Scientist: What surface does the binder cover on this phage protein from Enterobacterales?

Colleague: A mostly helical face, with leucines and aromatic residues bordered by charged ones. The structures and binding effects we discuss are all computed, not measured.

Scientist: Here is the target: MTENEWLDGLRGLPDEAILKLHFSLQEKIKKHYKMRDKANNLNKAIEYCKQQIALSPLAISALKRNQAMYNDGEFFAPSHYGYKQYSVILKKKKDLDELDRIKKKMINEGWRIS

And the starting 87-residue minibinder: MKYLSEEQVERIISIIKSFLERNPDKLDSSERELLELILEELEEAKKSRSRFSTRTVFAIFEVLKIFSDDDFNDKKYMKELKEILEN

Computed backbone of the complex, before any changes:
């Protein structure tokens, strides 16, 4: 199943489900990156980063429909953990082309840059 | 795109419930809550006969693979899913 097919299938789920998946992936990234020196944990953390990044268009849309994310009519964009963690990993690997690509994608989607 | 029969939805619900019961300590509360929410959506779809396509079910099973952290017997579950969707 391609990323686009996966996203298309997930459009049938409510915003609450999309956001629970988004934050679950964040927790899996944290768990596996913390243990990155052991077994296959670094590779799993990378895979979860990529999955959370793939989900990001549905996640940001769900957040934009949540009135709690607004202050005086302005969307208060949160940070995205998968983008942040994958950027750290790519910098360490010196994969600067992919780093530039995902940073542009993150900015274009409207996530907080911090 | 093909939509699910009531019988197909019931069998899919059974698989997800079995997944939830198999190793209760392997899922955190957030993951369990997501799967419970998906079950609620499937139960509602069973009543209304709408909302859930075969593509949505395949996407849900990719989520189960994520939550299993490679403990998911994806060959078994994907075969079972394909058999359900073909009938």
């Amino acid at each position: 199943m391609t990323e686009n097919e996966w996203l298309d299938g997930l459009r049938g789920l409510p915003d609450e489900a999309i956001l629970k998946l988004h934050f679950s992936l964040q927790e899996k990234i944290k768990k596996h990156y913390k243990m990155r020196d052991k077994a296959n944990n670094l590779n799993k953390a990378i895979e979860y980063c990529k999955q959370q990044i793939a989900l990001s268009p549905l996640a940001i849309s769900a957040l934009k429909r949540n009135q709690a994310m607004y202050n005086d009519g302005e969307f208060f964009a949160p940070s995205h953990y998968g983008y942040k963690q994958y950027s750290v990993i790519l910098k360490k690997k010196k994969d600067l082309d992919e780093l530039d690509r995902i940073k542009k994608k993150m900015i274009n989607e409207g996530w907080r840059i911090s | 795109m093909k939509y699910l029969s009531e019988e197909q939805v019931e069998r899919i619900i059974s698989i997800i419930k079995s997944f939830l019961e198999r190793n209760p300590d392997k899922l955190d509360s957030s993951e369990r809550e997501l799967l419970e929410l998906i079950l609620e959506e499937l139960e509602e779809a069973k009543k209304s006969r709408s909302r859930f396509s075969t593509r949505t079910v395949f996407a849900i099973f990719e989520v189960l693979k994520i939550f299993s952290d490679d403990d998911f017997n994806d060959k078994k579950y994907m075969k079972e899913l394909k058999e359900i969707l073909e009938n």

Is I66Y, in the binder's third helix, good or bad for binding?

Colleague: Bad, in the predictions. I66 rests against target L25, K28, Y48 and Q51. Tyrosine hydrogen-bonds to the backbone of Y48 but leaves L25 and K28, and binder D69 loses its hydrogen bond to Y48. The ring probably fits less well.

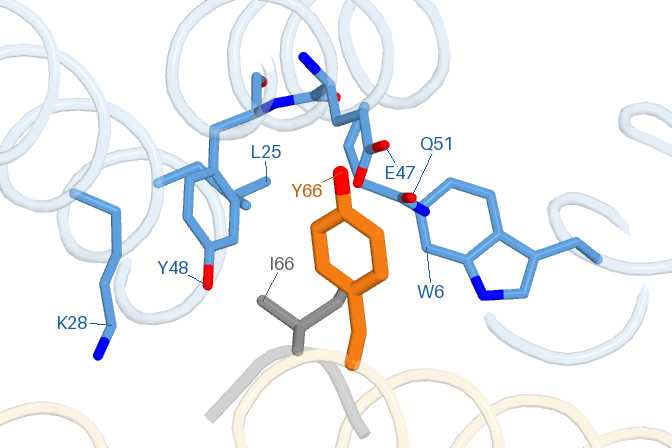
I66Y with target W6, L25, K28, Y48 and Q51; the old side chain is gray, the new orange and the target blue. The close-ups each come from a single predicted structure, whose polar contacts are dashed; some don't hold up in repeat predictions, and the text doesn't count them.

Scientist: Does D70G strengthen binding?

Colleague: Yes, as modelled, and it becomes the incumbent. This loop aspartate only grazes target K44, and glycine only grazes Y48, so contacts explain little. Glycine may let the loop settle more easily.

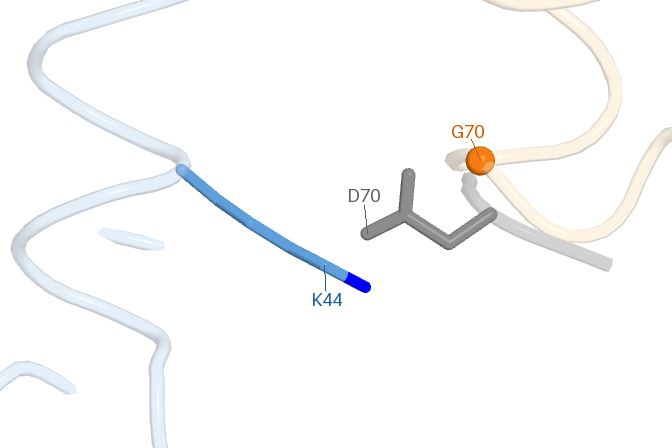
D70G beside target K44.

Scientist: Which is predicted to bind more tightly, F67M/D69K or the incumbent?

Colleague: The incumbent. Methionine gives up F67's contact with target L21. D69 had a salt bridge to target K31 and hydrogen bonds to H32, Y48 and K44; lysine loses these and puts positive charge near K31. Repulsion is plausible, though either mutation could contribute.

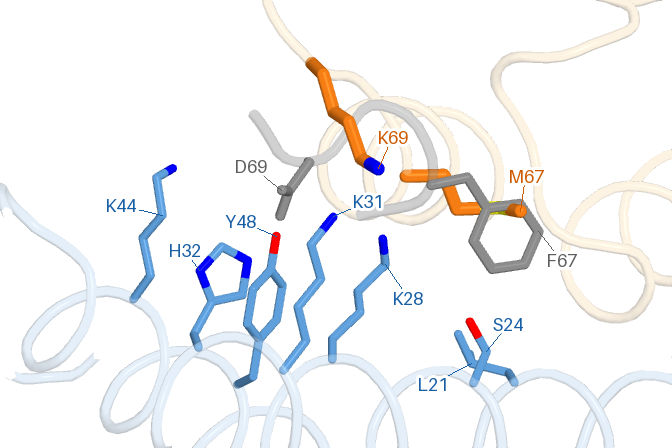
F67M/D69K with target L21, K28, K31, H32, K44 and Y48.

Scientist: Is D25E/E40Q good or bad?

Colleague: Neither, by prediction, so the incumbent stays. Neither position, in a loop and the second helix respectively, keeps steady contact with the target before or after.

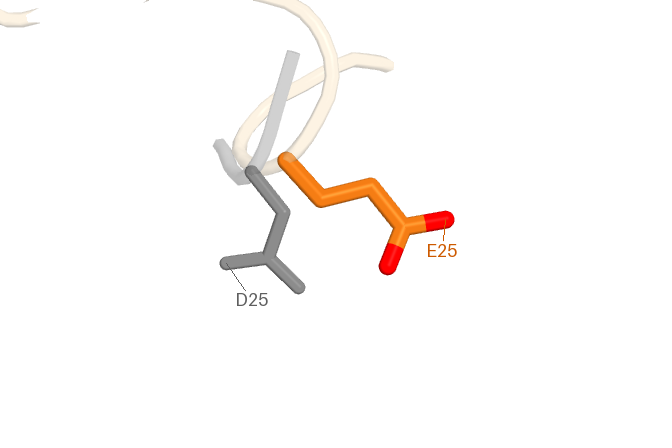
D25E, with no target residue near enough to draw.

Scientist: Does L37M tighten binding?

Colleague: No, predicted binding is far weaker. L37, in the second helix, lies against target E16, A17 and K20. Methionine keeps these and adds P14, so the contacts don't explain the drop. Perhaps leucine's branched shape fits better.

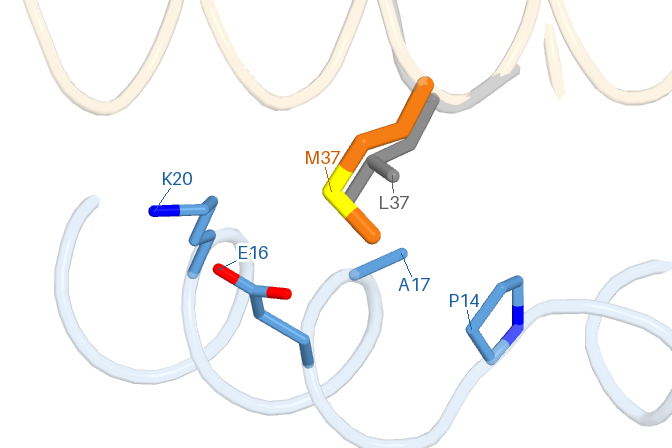
L37M with target P14, E16, A17 and K20.

Scientist: How does E31Q/T56M compare with the incumbent?

Colleague: The incumbent is modelled as much tighter. Glutamine retains E31's hydrogen bond to target S24. Methionine reaches target L13 but loses T56's hydrogen bond to the G9 backbone, while binder R55 and A59 also lose contacts. The third helix may be displaced, but the mutations' effects can't be separated.

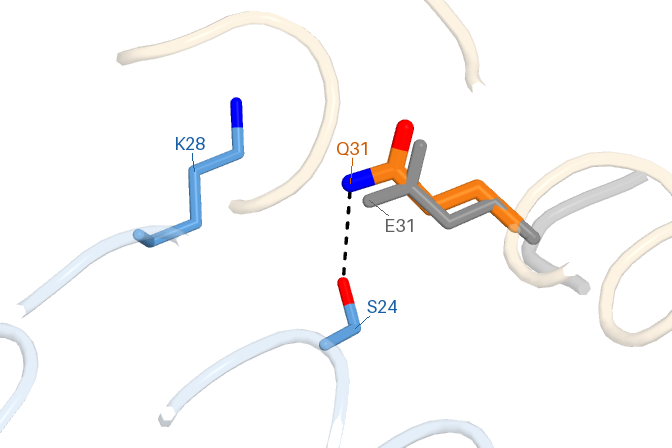
E31Q with target S24 and K28.

Scientist: Good or bad: F67W?

Colleague: Very bad, computationally. Tryptophan keeps target L21 and adds K28, but binder I66 leaves target L25, D69 loses its salt bridge to target K31, and E31 its hydrogen bond to target S24. The larger ring seems to unsettle its neighbors.

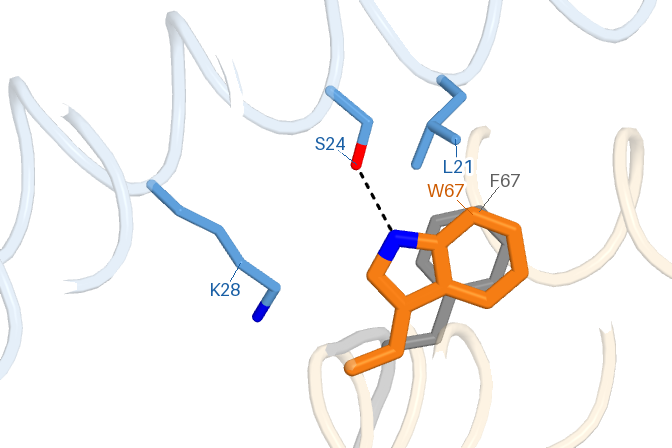
F67W with target L21, S24 and K28.

Scientist: Does E41A/R55L strengthen binding?

Colleague: No, it is expected to weaken it. Alanine loses E41's contact with target P14. Leucine still touches target E5 but cannot replace R55's salt bridge to D8. Either loss could matter.

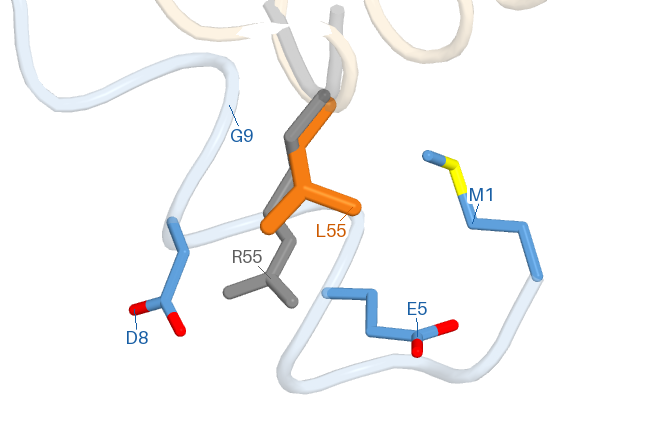
R55L with target M1, E5, D8 and G9.

Scientist: Which binds more tightly, D69W or the incumbent?

Colleague: The incumbent, the predictions say. Tryptophan finds no lasting contact, abandoning aspartate's bonds to target K31, H32, K44 and Y48. This basic patch appears to suit a small acid.

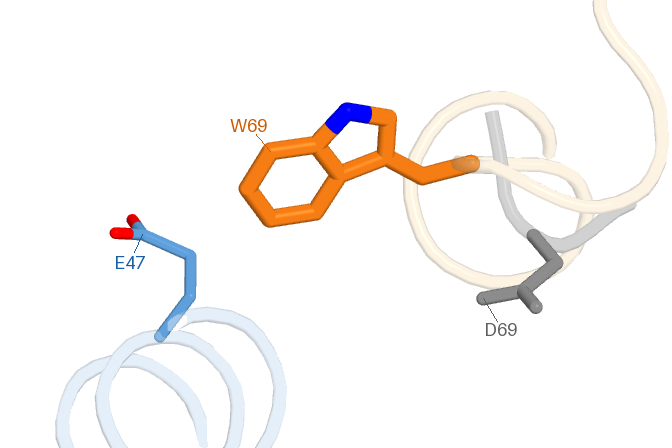
D69W near target E47, with the old binder overlaid on the new pose.

Scientist: Is F67K good or bad?

Colleague: Bad for predicted binding. Lysine trades target L21 for K28 and Y48, and binder E31, E33 and L34 each lose a contact. Positive charge may sit poorly beside target K28.

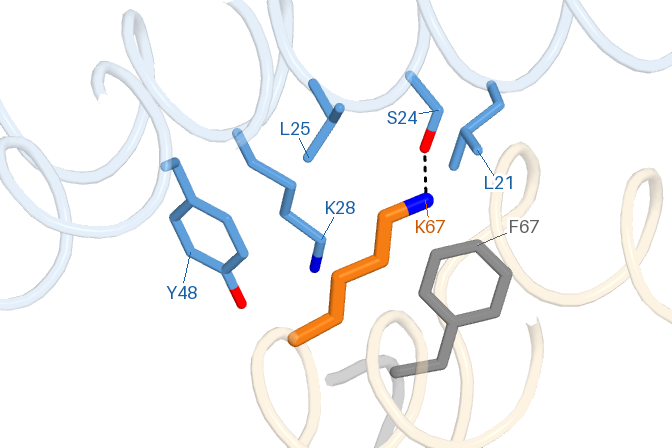
F67K with target L21, K28 and Y48, the old binder overlaid on the new pose.

Scientist: Does E31T/A59D improve binding?

Colleague: No, it is predicted to be much weaker, and the pose is too uncertain to read new contacts. Previously, E31 hydrogen-bonded to target S24 and A59 nestled against target G9 and L10. Burying a charge there could be costly, though threonine may share the blame.

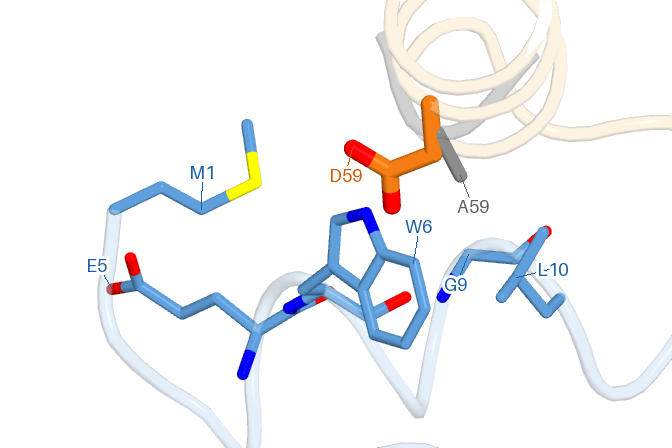
A59D with target M1, E5, W6, G9 and L10.

Scientist: F67L or the incumbent: which is tighter?

Colleague: F67L, as computed, so it joins D70G in the incumbent. Leucine gives up target L21, but its backbone hydrogen-bonds to K28. Binder I66 now reaches L21, and D69 gains a salt bridge to target K44. A compact, uncharged side chain may let the neighbors seat better.

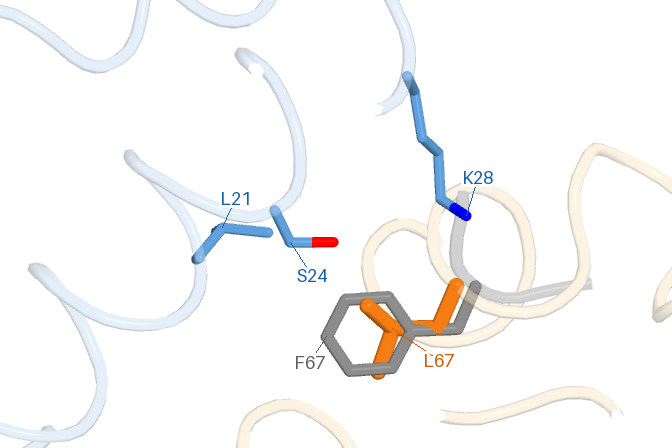
F67L with target L21, S24 and K28.

Scientist: Is D69I good or bad?

Colleague: Very bad, by prediction. Isoleucine holds no steady contact, forfeiting the salt bridges to target K31 and K44 and hydrogen bonds to H32 and Y48. As with tryptophan, a nonpolar group apparently cannot stand in for the carboxylate.

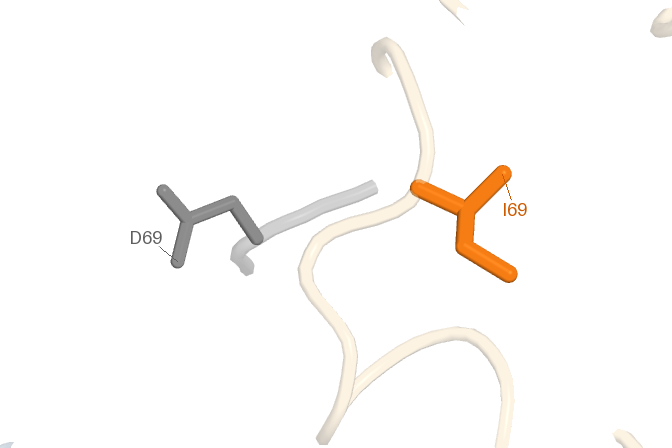
D69I, with the old binder overlaid on the new pose and no target residue close enough to show.

Scientist: Does V63L/I66Y strengthen binding?

Colleague: No, modelled binding falls sharply. Leucine touches target L21, as valine did. Tyrosine hydrogen-bonds to target Y48 and Q51 but loses isoleucine's contacts with W6, L21, L25 and K28. That echoes I66Y alone, though V63L's share is unknown.

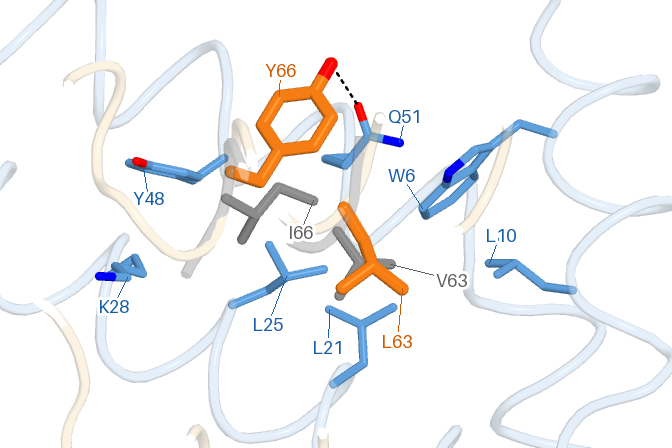
V63L/I66Y with target W6, L21, L25, K28, Y48 and Q51.

Scientist: How does R55K/A59L compare with the incumbent?

Colleague: The incumbent is predicted to bind more tightly. Lysine preserves the salt bridge to target D8 but drops the packing against E5 and D8. Leucine adds target M1 yet loses alanine's backbone hydrogen bond to W6, and binder V63 leaves target L21. Extra bulk may lift the helix, though neither mutation is isolated.

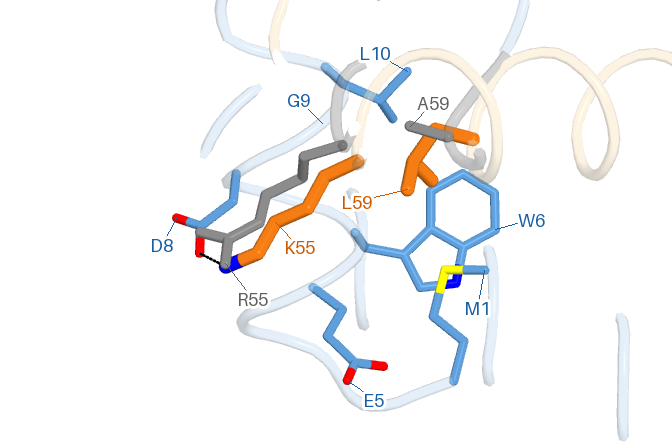
R55K/A59L with target M1, E5, W6, D8, G9 and L10.

Scientist: Good or bad: F19Y/I60Y?

Colleague: Good, in the predictions, and it becomes the incumbent. Binder position 19, in the first helix, has no steady target contact either way. I60 had none, but Y60 lies against target L10 and L13. Covering those leucines is the likelier explanation, although F19Y could contribute.

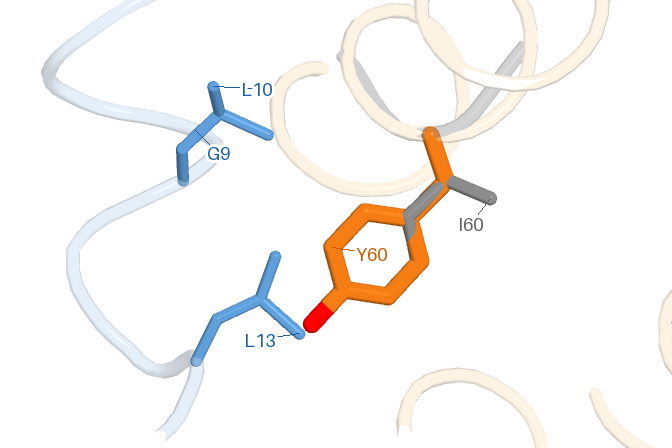
I60Y with target G9, L10 and L13.

Scientist: Which design is best overall?

Colleague: The one carrying F19Y/I60Y/F67L/D70G. It is predicted to bind far better than the start, with a confidently modelled interface.

Its sequence is: MKYLSEEQVERIISIIKSYLERNPDKLDSSERELLELILEELEEAKKSRSRFSTRTVFAYFEVLKILSDGDFNDKKYMKELKEILEN

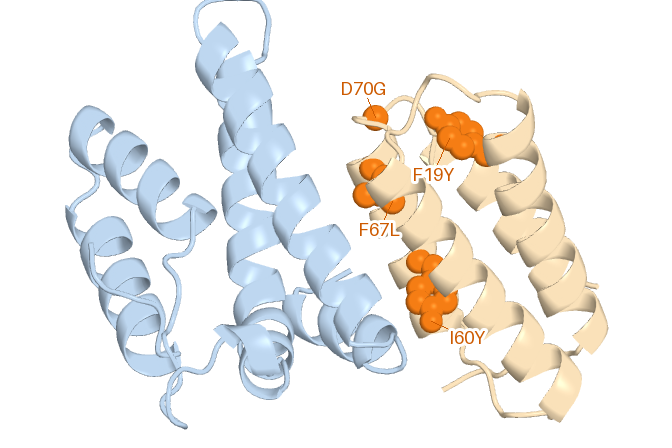
The final complex, with the target pale blue, the binder pale orange and the changed side chains as orange spheres.

Scientist: So what does this target want from a binder?

Colleague: The predictions favor branched nonpolar side chains along the second and third helices: binder L34 and L37 over target A17 and K20, and V63 and I66 around target L21. They favor leucine at binder position 67 and, with evidence only from paired mutations, a small residue at 59 and tyrosine at 60.

At the edges, they favor aspartate at binder position 69 facing target K31, H32, K44 and Y48, with glycine at 70. Binder R55 pairs with target D8, and binder E31 and E33 with target K28 and K20, though none of those three is changed alone.

They argue against methionine at binder position 37, tyrosine at 66, tryptophan or lysine at 67, and nonpolar replacements at 69. A longer or larger side chain can reach new target residues and still lower predicted binding.